# Designing a minibinder against a Klebsiella fimbrial protein

The target is a fimbrial protein from Klebsiella pneumoniae, possibly a single domain of it. Its site consists mostly of beta strands, which the 94-residue binder meets with strands of its own.

Target sequence: MQQSPVEGDETTTYSKVGVTFSGTPDATVAALLANDSSAQGVGVRLLDQDGKAIELGSETEYPLGNGATIIYQAYVEANGNTVTAGDIRSDATFKLNYK

Starting binder: SLPTKLKNTSLAATARPKRAKAKKKKKKKKKKKPKVKKLPKLQPEPADEPGRGNIRITLPSKLEIEDEDAEEVEIEYELTFYGNLNEYEQPPPQ

A model of the two together, with the target as the first chain:
């Protein structure tokens, strides 16, 4: 007897998750996401829950338990070059790897 | 020392799912891409401080997957940060 497709209530439980942020790095400070808009001398800094800078492309594993809530911060940071006012736009990929 | 903060900045984020892929480590021959019915939510939020944004991630331990033989699931989201840096006191170059 064929399974009913409307009952597709299949759940898999995972114990860990890997988290990775990636994107185009700032040309001067590789940990910053590059700005694609008119403000110059800045990028977007990502911080983890402990306030530590996130390394782009590096995976961090977290235990899930019955679920987890993780809070990251983002802010505009000067990269050491001359800063010019303007707009900020940056794209990043956020990746979860359930294990 | 603390990183130099820029004044009069605004920053917000949006997030949207980009793709989900299952990884099969068992010797099952199904090539069907699993669909994750209910993706974890990324919730961009304003932070306590102007010019900062939080990215809150609520991660369930259980995923609803149409294909039960998936062992690992990779989910990608596209984050877009938007903001402005107004004319104001600039930090010196370092």
């Amino acid at each position: 007897m064929q399974q009913s497709p409307v009952e597709g209530d299949e759940t898999t439980t995972y114990s860990k998750v890997g988290v990775t942020f990636s994107g185009t790095p700032d040309a001067t400070v590789a940990a910053l996401l590059a700005n694609d808009s008119s403000a110059q001398g800045v990028g977007v800094r990502l911080l983890d829950q402990d306030g530590k800078a996130i390394e782009l492309g590096s995976e961090t594993e977290y235990p899930l338990g019955n679920g987890a809530t993780i809070i990251y911060q983002a802010y505009v940071e000067a990269n050491g070059n001359t800063v010019t006012a303007g707009d900020i736009r940056s794209d990043a990929t956020f990746k979860l790897n359930y294990k | 020392s603390l990183p130099t903060k820029l004044k009069n900045t605004s920053l917000a984020a949006t997030a949207r799912p980009k793709r989900a892929k299952a990884k099969k480590k068992k010797k099952k021959k199904k090539k069907k891409k699993p669909k994750v019915k209910k993706l974890p939510k990324l919730q961009p939020e304003p932070a306590d401080e102007p010019g900062r944004g939080n990215i809150r991630i609520t991660l369930p331990s259980k995923l609803e997957i149409e294909d039960e033989d998936a062992e690992e699931v990779e989910i990608e989201y596209e984050l877009t940060f938007y903001g402005n840096l107004n004319e104001y006191e600039q930090p010196p170059p370092q």

All structures and outcomes here come from computational prediction, and real binding may differ. Each variant makes one substitution in the binder and is compared with the working design, the best one so far.

## L59M

What happens when methionine replaces leucine in the binder's third strand?

The variant scores above the starting design and becomes the working design. L59 lies against target L64, I70 and L96. M59 gives up L64 but adds packing with V17 and A68, keeping the backbone hydrogen bond to A68. Binder I57 also gains packing with target I70 and L96. The longer, flexible side chain probably fits this hydrophobic pocket better.

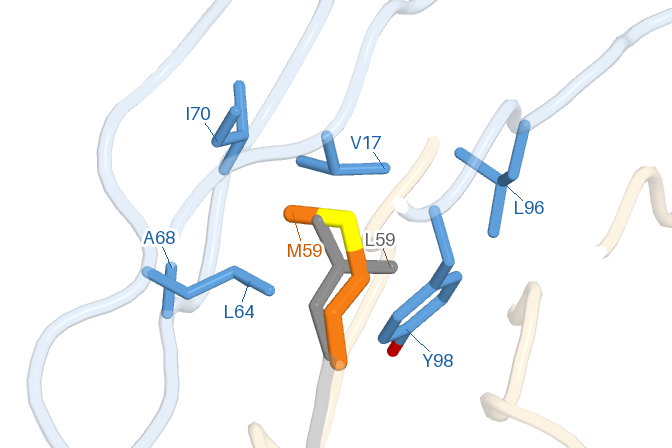
L59M among target V17, L64, A68, I70, L96 and Y98, with the old side chain gray, the new one orange and target residues blue. The close-ups each come from a single predicted structure, whose polar contacts are dashed; a bond that most other predictions lack is treated as absent in the text.

## E76D

Does shortening this acidic side chain in the fifth strand matter?

The score is essentially unchanged, and the working design keeps E76. Glutamate rests against target T93 and K95, while aspartate reaches only T93. That contact with K95 appears to contribute little.

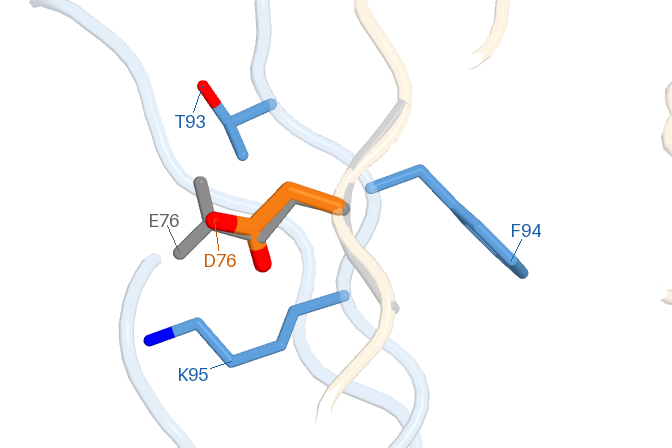
E76D beside target T93, F94 and K95.

## Y82D

How does aspartate compare with tyrosine farther along the fifth strand?

Predicted binding is weaker, so Y82 stays. The tyrosine only grazes target I88, whereas D82 forms a salt bridge with target R89. Elsewhere, binder E72 loses contact with target K99. The new ion pair may not repay the loss of the ring, or aspartate may suit a strand less well, but the contacts do not settle it.

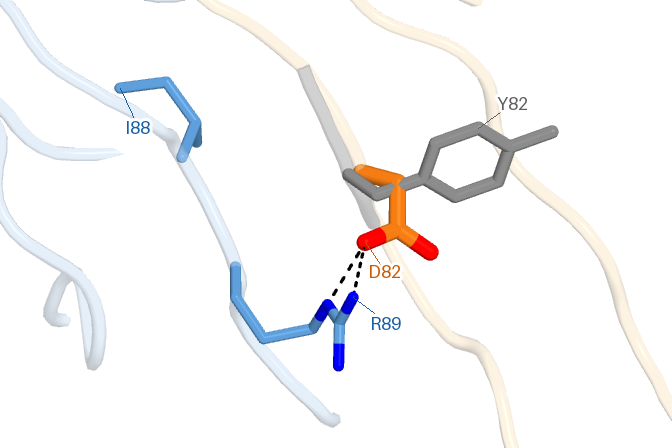
Y82D near target I88 and R89.

## L11A

What follows from putting alanine in the binder's first strand?

This variant is inferior by the score and is set aside. L11 covers target V44, A74, Y75 and V76, while A11 merely brushes V76. Binder T9 loses its contact with V76 too. A methyl group seems too small to cover this hydrophobic patch.

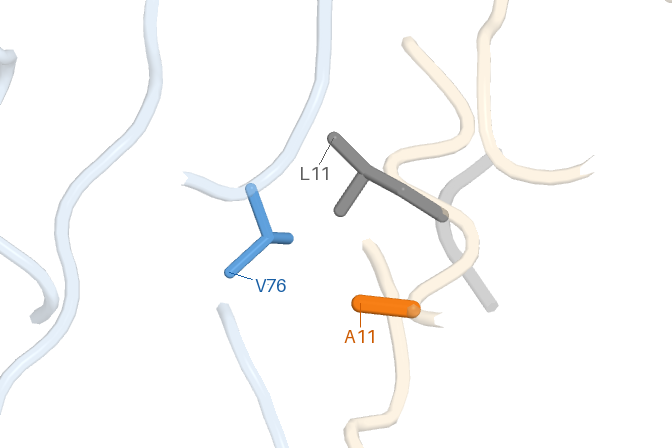
L11A beside target V76, with the old binder overlaid on the new pose.

## L79E

What does glutamate do in place of this fifth-strand leucine?

The variant is expected to be a much weaker binder, and L79 is retained. Leucine nestles against target F21 and A92. Glutamate keeps the backbone hydrogen bond and packing with A92, but trades F21 for F94. Binder L11 and I57 also lose hydrophobic contacts. Burying a carboxylate among nonpolar residues is the likely cost, and a new salt bridge from binder E76 to target K95 does not offset it.

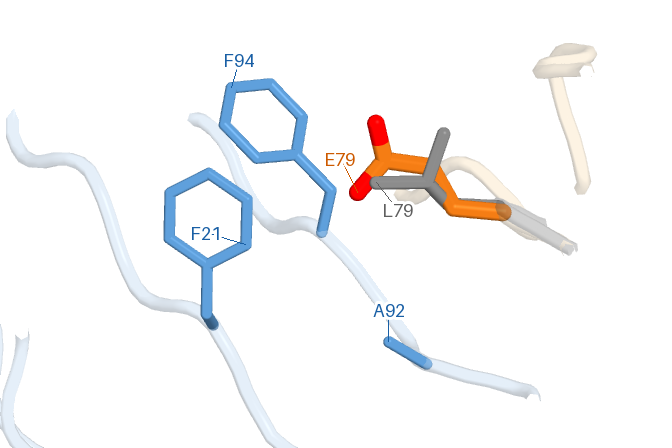
L79E among target F21, A92 and F94.

## R56E

What is the effect of reversing this charge in the third strand?

Glutamate scores below arginine, which stays. Both side chains lie across target T69 and I71, so the contacts do not explain the difference. Arginine's longer aliphatic stem may cover these residues better, or its charge may suit the surroundings.

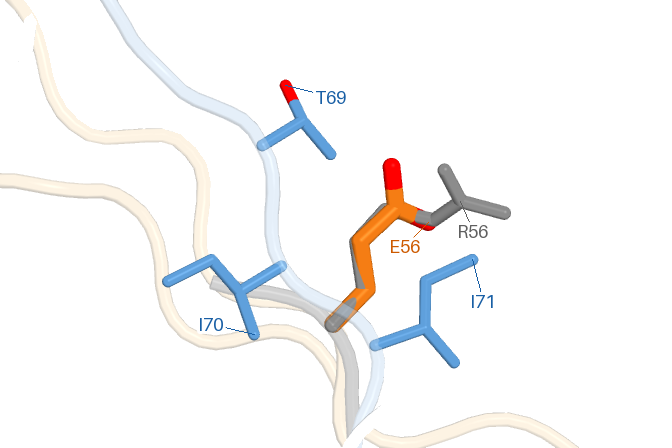
R56E next to target T69, I70 and I71.

## E66R

How does a charge reversal fare in the loop after the fourth strand?

The two designs score about the same, and E66 remains. Glutamate makes only a glancing contact with target G8, and arginine has no persistent partner. The position seems too peripheral for its charge to matter much.

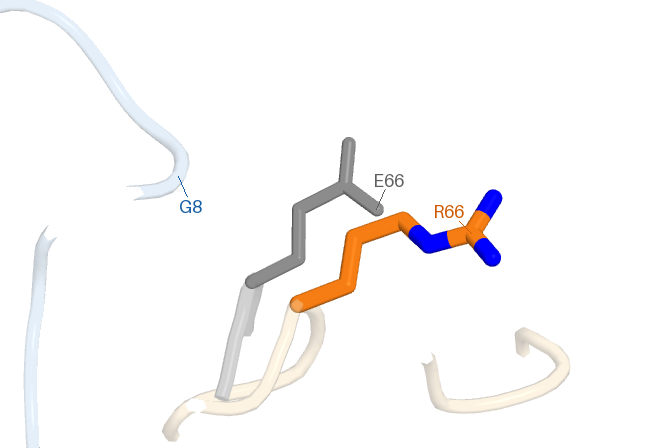
E66R near target G8.

## M59P

What happens with proline at position 59 of the third strand?

Predicted binding is far weaker, so methionine stays. M59 contacts target V17, A68, I70 and L96, but P59 touches just L64 and I70. The backbone hydrogen bond to A68 disappears, consistent with proline having no amide hydrogen to donate. Binder R56 and I57 also lose packing, and new polar contacts from binder K37 and T58 do not compensate. Leucine and methionine both preserve the strand pairing and reach L96, which probably explains their advantage.

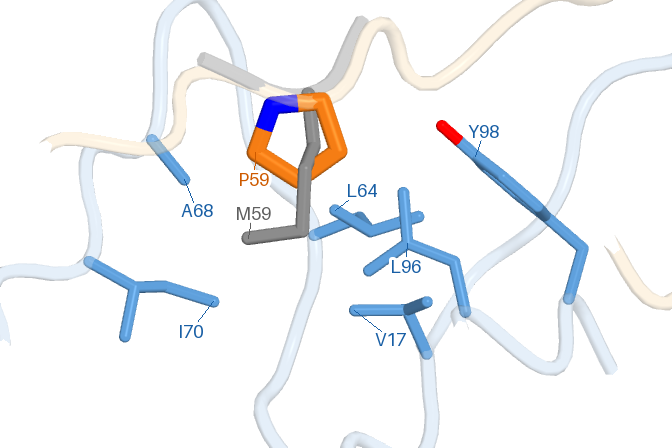
M59P with target V17, L64, A68, I70, L96 and Y98.

## E78R

How does arginine compare with this fifth-strand glutamate?

Arginine is inferior by the score, and E78 is kept. Glutamate sits close to the like charge of target D91. R78 makes a salt bridge with D91 but also approaches the positive target R89. One repulsion is exchanged for another, which may outweigh the new ion pair.

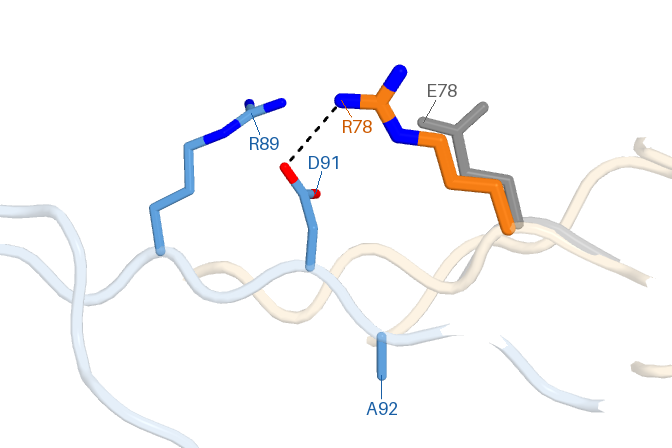
E78R beside target R89, D91 and A92.

## E72Y

What does an aromatic ring do near the start of the fifth strand?

The variant scores level with the working design, which keeps E72. Glutamate leans on target K99, while tyrosine only skims Y14, Y98 and K99. The ring apparently gains too little contact to help.

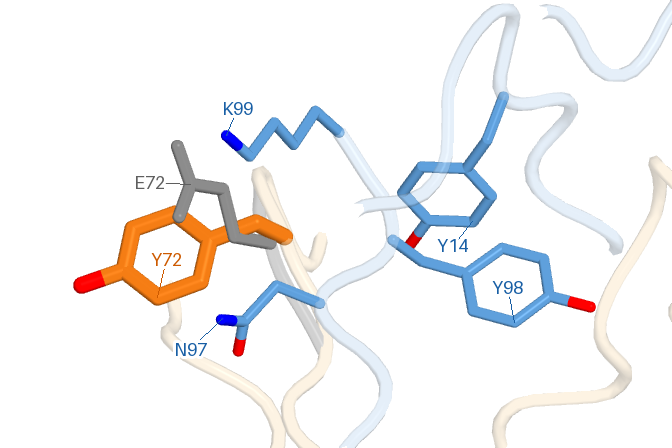
E72Y near target Y14, N97, Y98 and K99.

## L42M

What comes of exchanging leucine for methionine in the second strand?

This variant is expected to be a weaker binder, so L42 stays. Both residues sit against target F94, and the contacts offer no clear explanation. Branched leucine may fit the ring more snugly. The exchange that helps at position 59 evidently depends on its setting.

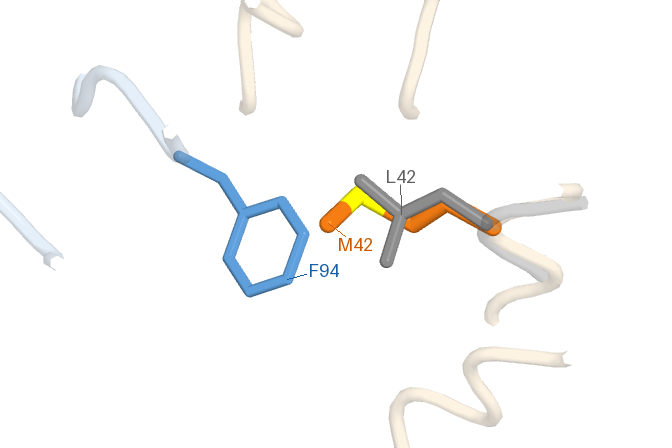
L42M beside target F94.

## I75K

How does lysine fare in place of this fifth-strand isoleucine?

It scores far below the working design and is discarded. I75 presses against target Y98 and forms a backbone hydrogen bond with L96. K75 keeps the bond but loses the packing, and binder I57 loses contact with target I70 and L96. A charged side chain probably disrupts this hydrophobic cluster, even with the backbone bond intact.

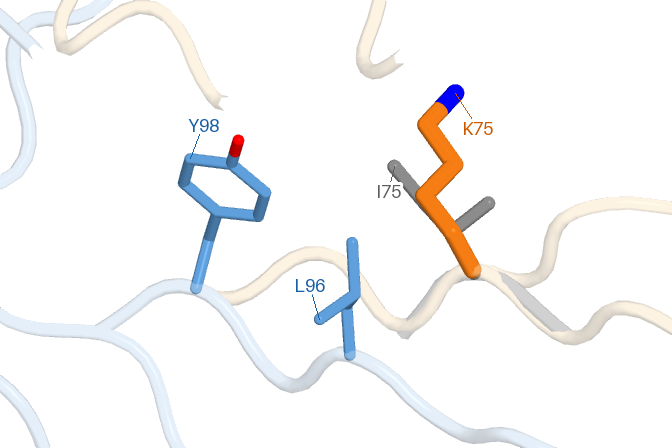
I75K next to target L96 and Y98.

## L63A

What is the effect of alanine in the binder's fourth strand?

Predicted binding becomes much weaker, and L63 is retained. Leucine lies against target Y14 and Y98 and forms a backbone hydrogen bond with T12. Alanine holds no lasting contact, and the backbone bond between binder S61 and target Y14 goes too. Although binder I65 picks up Y98, the leucine appears necessary to hold this stretch in place.

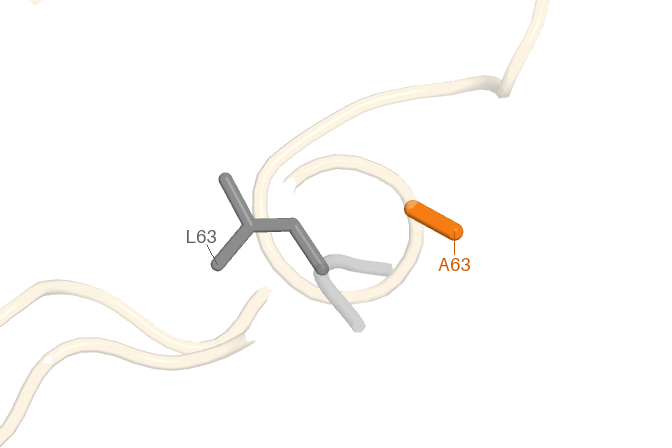
L63A, with the old binder overlaid on the new pose and no target residue close enough to be drawn.

## G53L

What happens when leucine replaces glycine at the start of the third strand?

The variant is superior by the score and becomes the working design, carrying M59 with it. G53 offers only a backbone hydrogen bond to target A74. L53 keeps that bond and adds packing with A74. Binder N54 gains a hydrogen bond to target Q73 and binder I55 settles against Y72, although binder F81 loses target L46. Leucine plausibly fills empty space while steadying a strand that glycine leaves flexible.

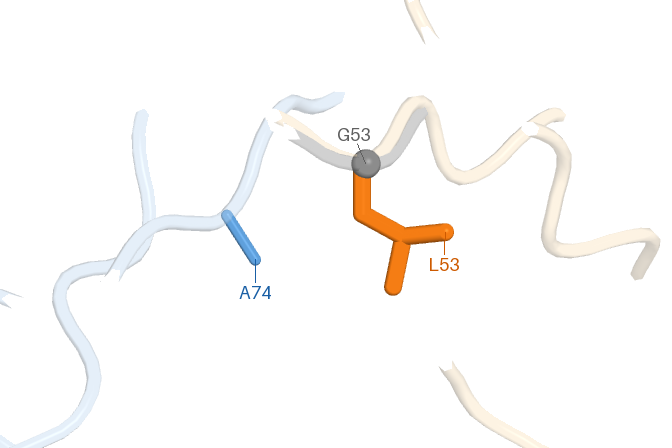
G53L beside target A74.

## P93S

Does serine in place of proline matter in the binder's C-terminal tail?

The score hardly moves, so P93 stays. Neither residue has a stable contact with the target. Elsewhere, binder T4 gains contact with target E77 and binder L63 loses its backbone bond to target T12, with no evident net effect.

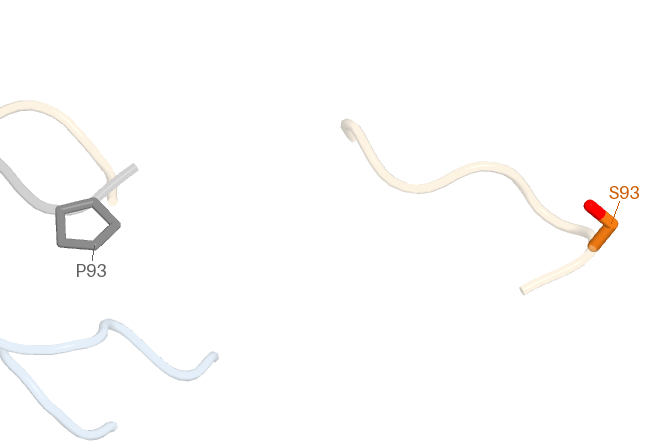
P93S, with the old binder overlaid on the new pose and no target residue near enough to be shown.

## T4V

What does valine do in place of threonine near the N-terminus?

Predicted binding is about the same, and T4 remains. Threonine just brushes target A78, while valine rests against V83. Binder Y88 also gains contacts with V83, and binder L85 with target A39. These additions involve target loops at the rim of the site and seem to count for little.

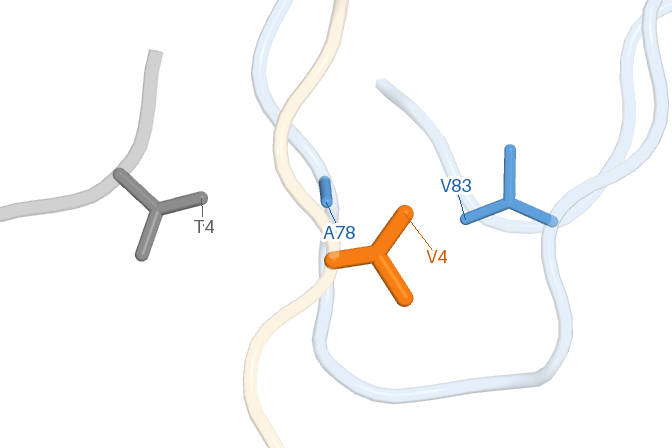
T4V near target A78 and V83, with the old binder overlaid on the new pose.

## The resulting design

The best design combines L59M and G53L. It scores far above the starting design, and its interface is predicted with confidence.

Final binder: SLPTKLKNTSLAATARPKRAKAKKKKKKKKKKKPKVKKLPKLQPEPADEPGRLNIRITMPSKLEIEDEDAEEVEIEYELTFYGNLNEYEQPPPQ

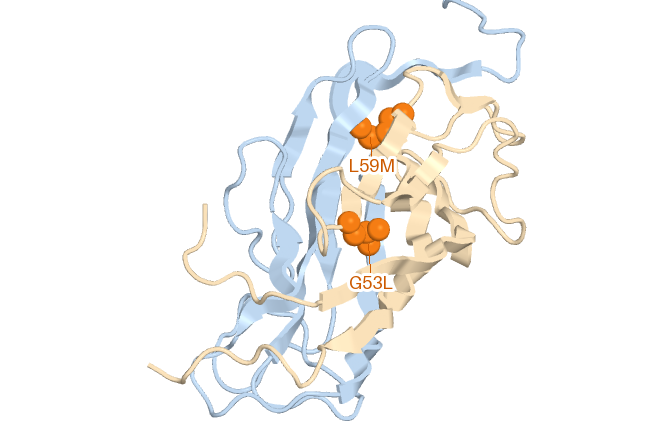
The whole final complex, with the target pale blue, the binder pale orange and the side chains that differ from the start as orange spheres.

## What this target wants from a binder

The predictions favor extended strands that pair with the target's backbone. The binder's third strand runs along target A68 to A74, its fourth meets the region around T12, and its fifth follows G86 to Y98.

Hydrophobic side chains along these strands appear to carry the interface. The favored choices are methionine at binder position 59, reaching target V17, I70 and L96, and leucine at 53, against A74. Binder L63 and I75 flank target Y98, with L63 also meeting Y14, and binder L79 sits against F21. Leucine is also preferred at 11, over the patch around target V76, and at 42, against F94.

The largest predicted losses come from proline at 59, a charge at 75 or 79, and trimming L63 to alanine. Alanine at 11 is also disfavored. A new salt bridge is no guarantee of improvement, since the predictions prefer E78 and Y82 to replacements that form one. They also favor R56 over glutamate. The substitutions tried at binder positions 4, 66, 72, 76 and 93 make little predicted difference.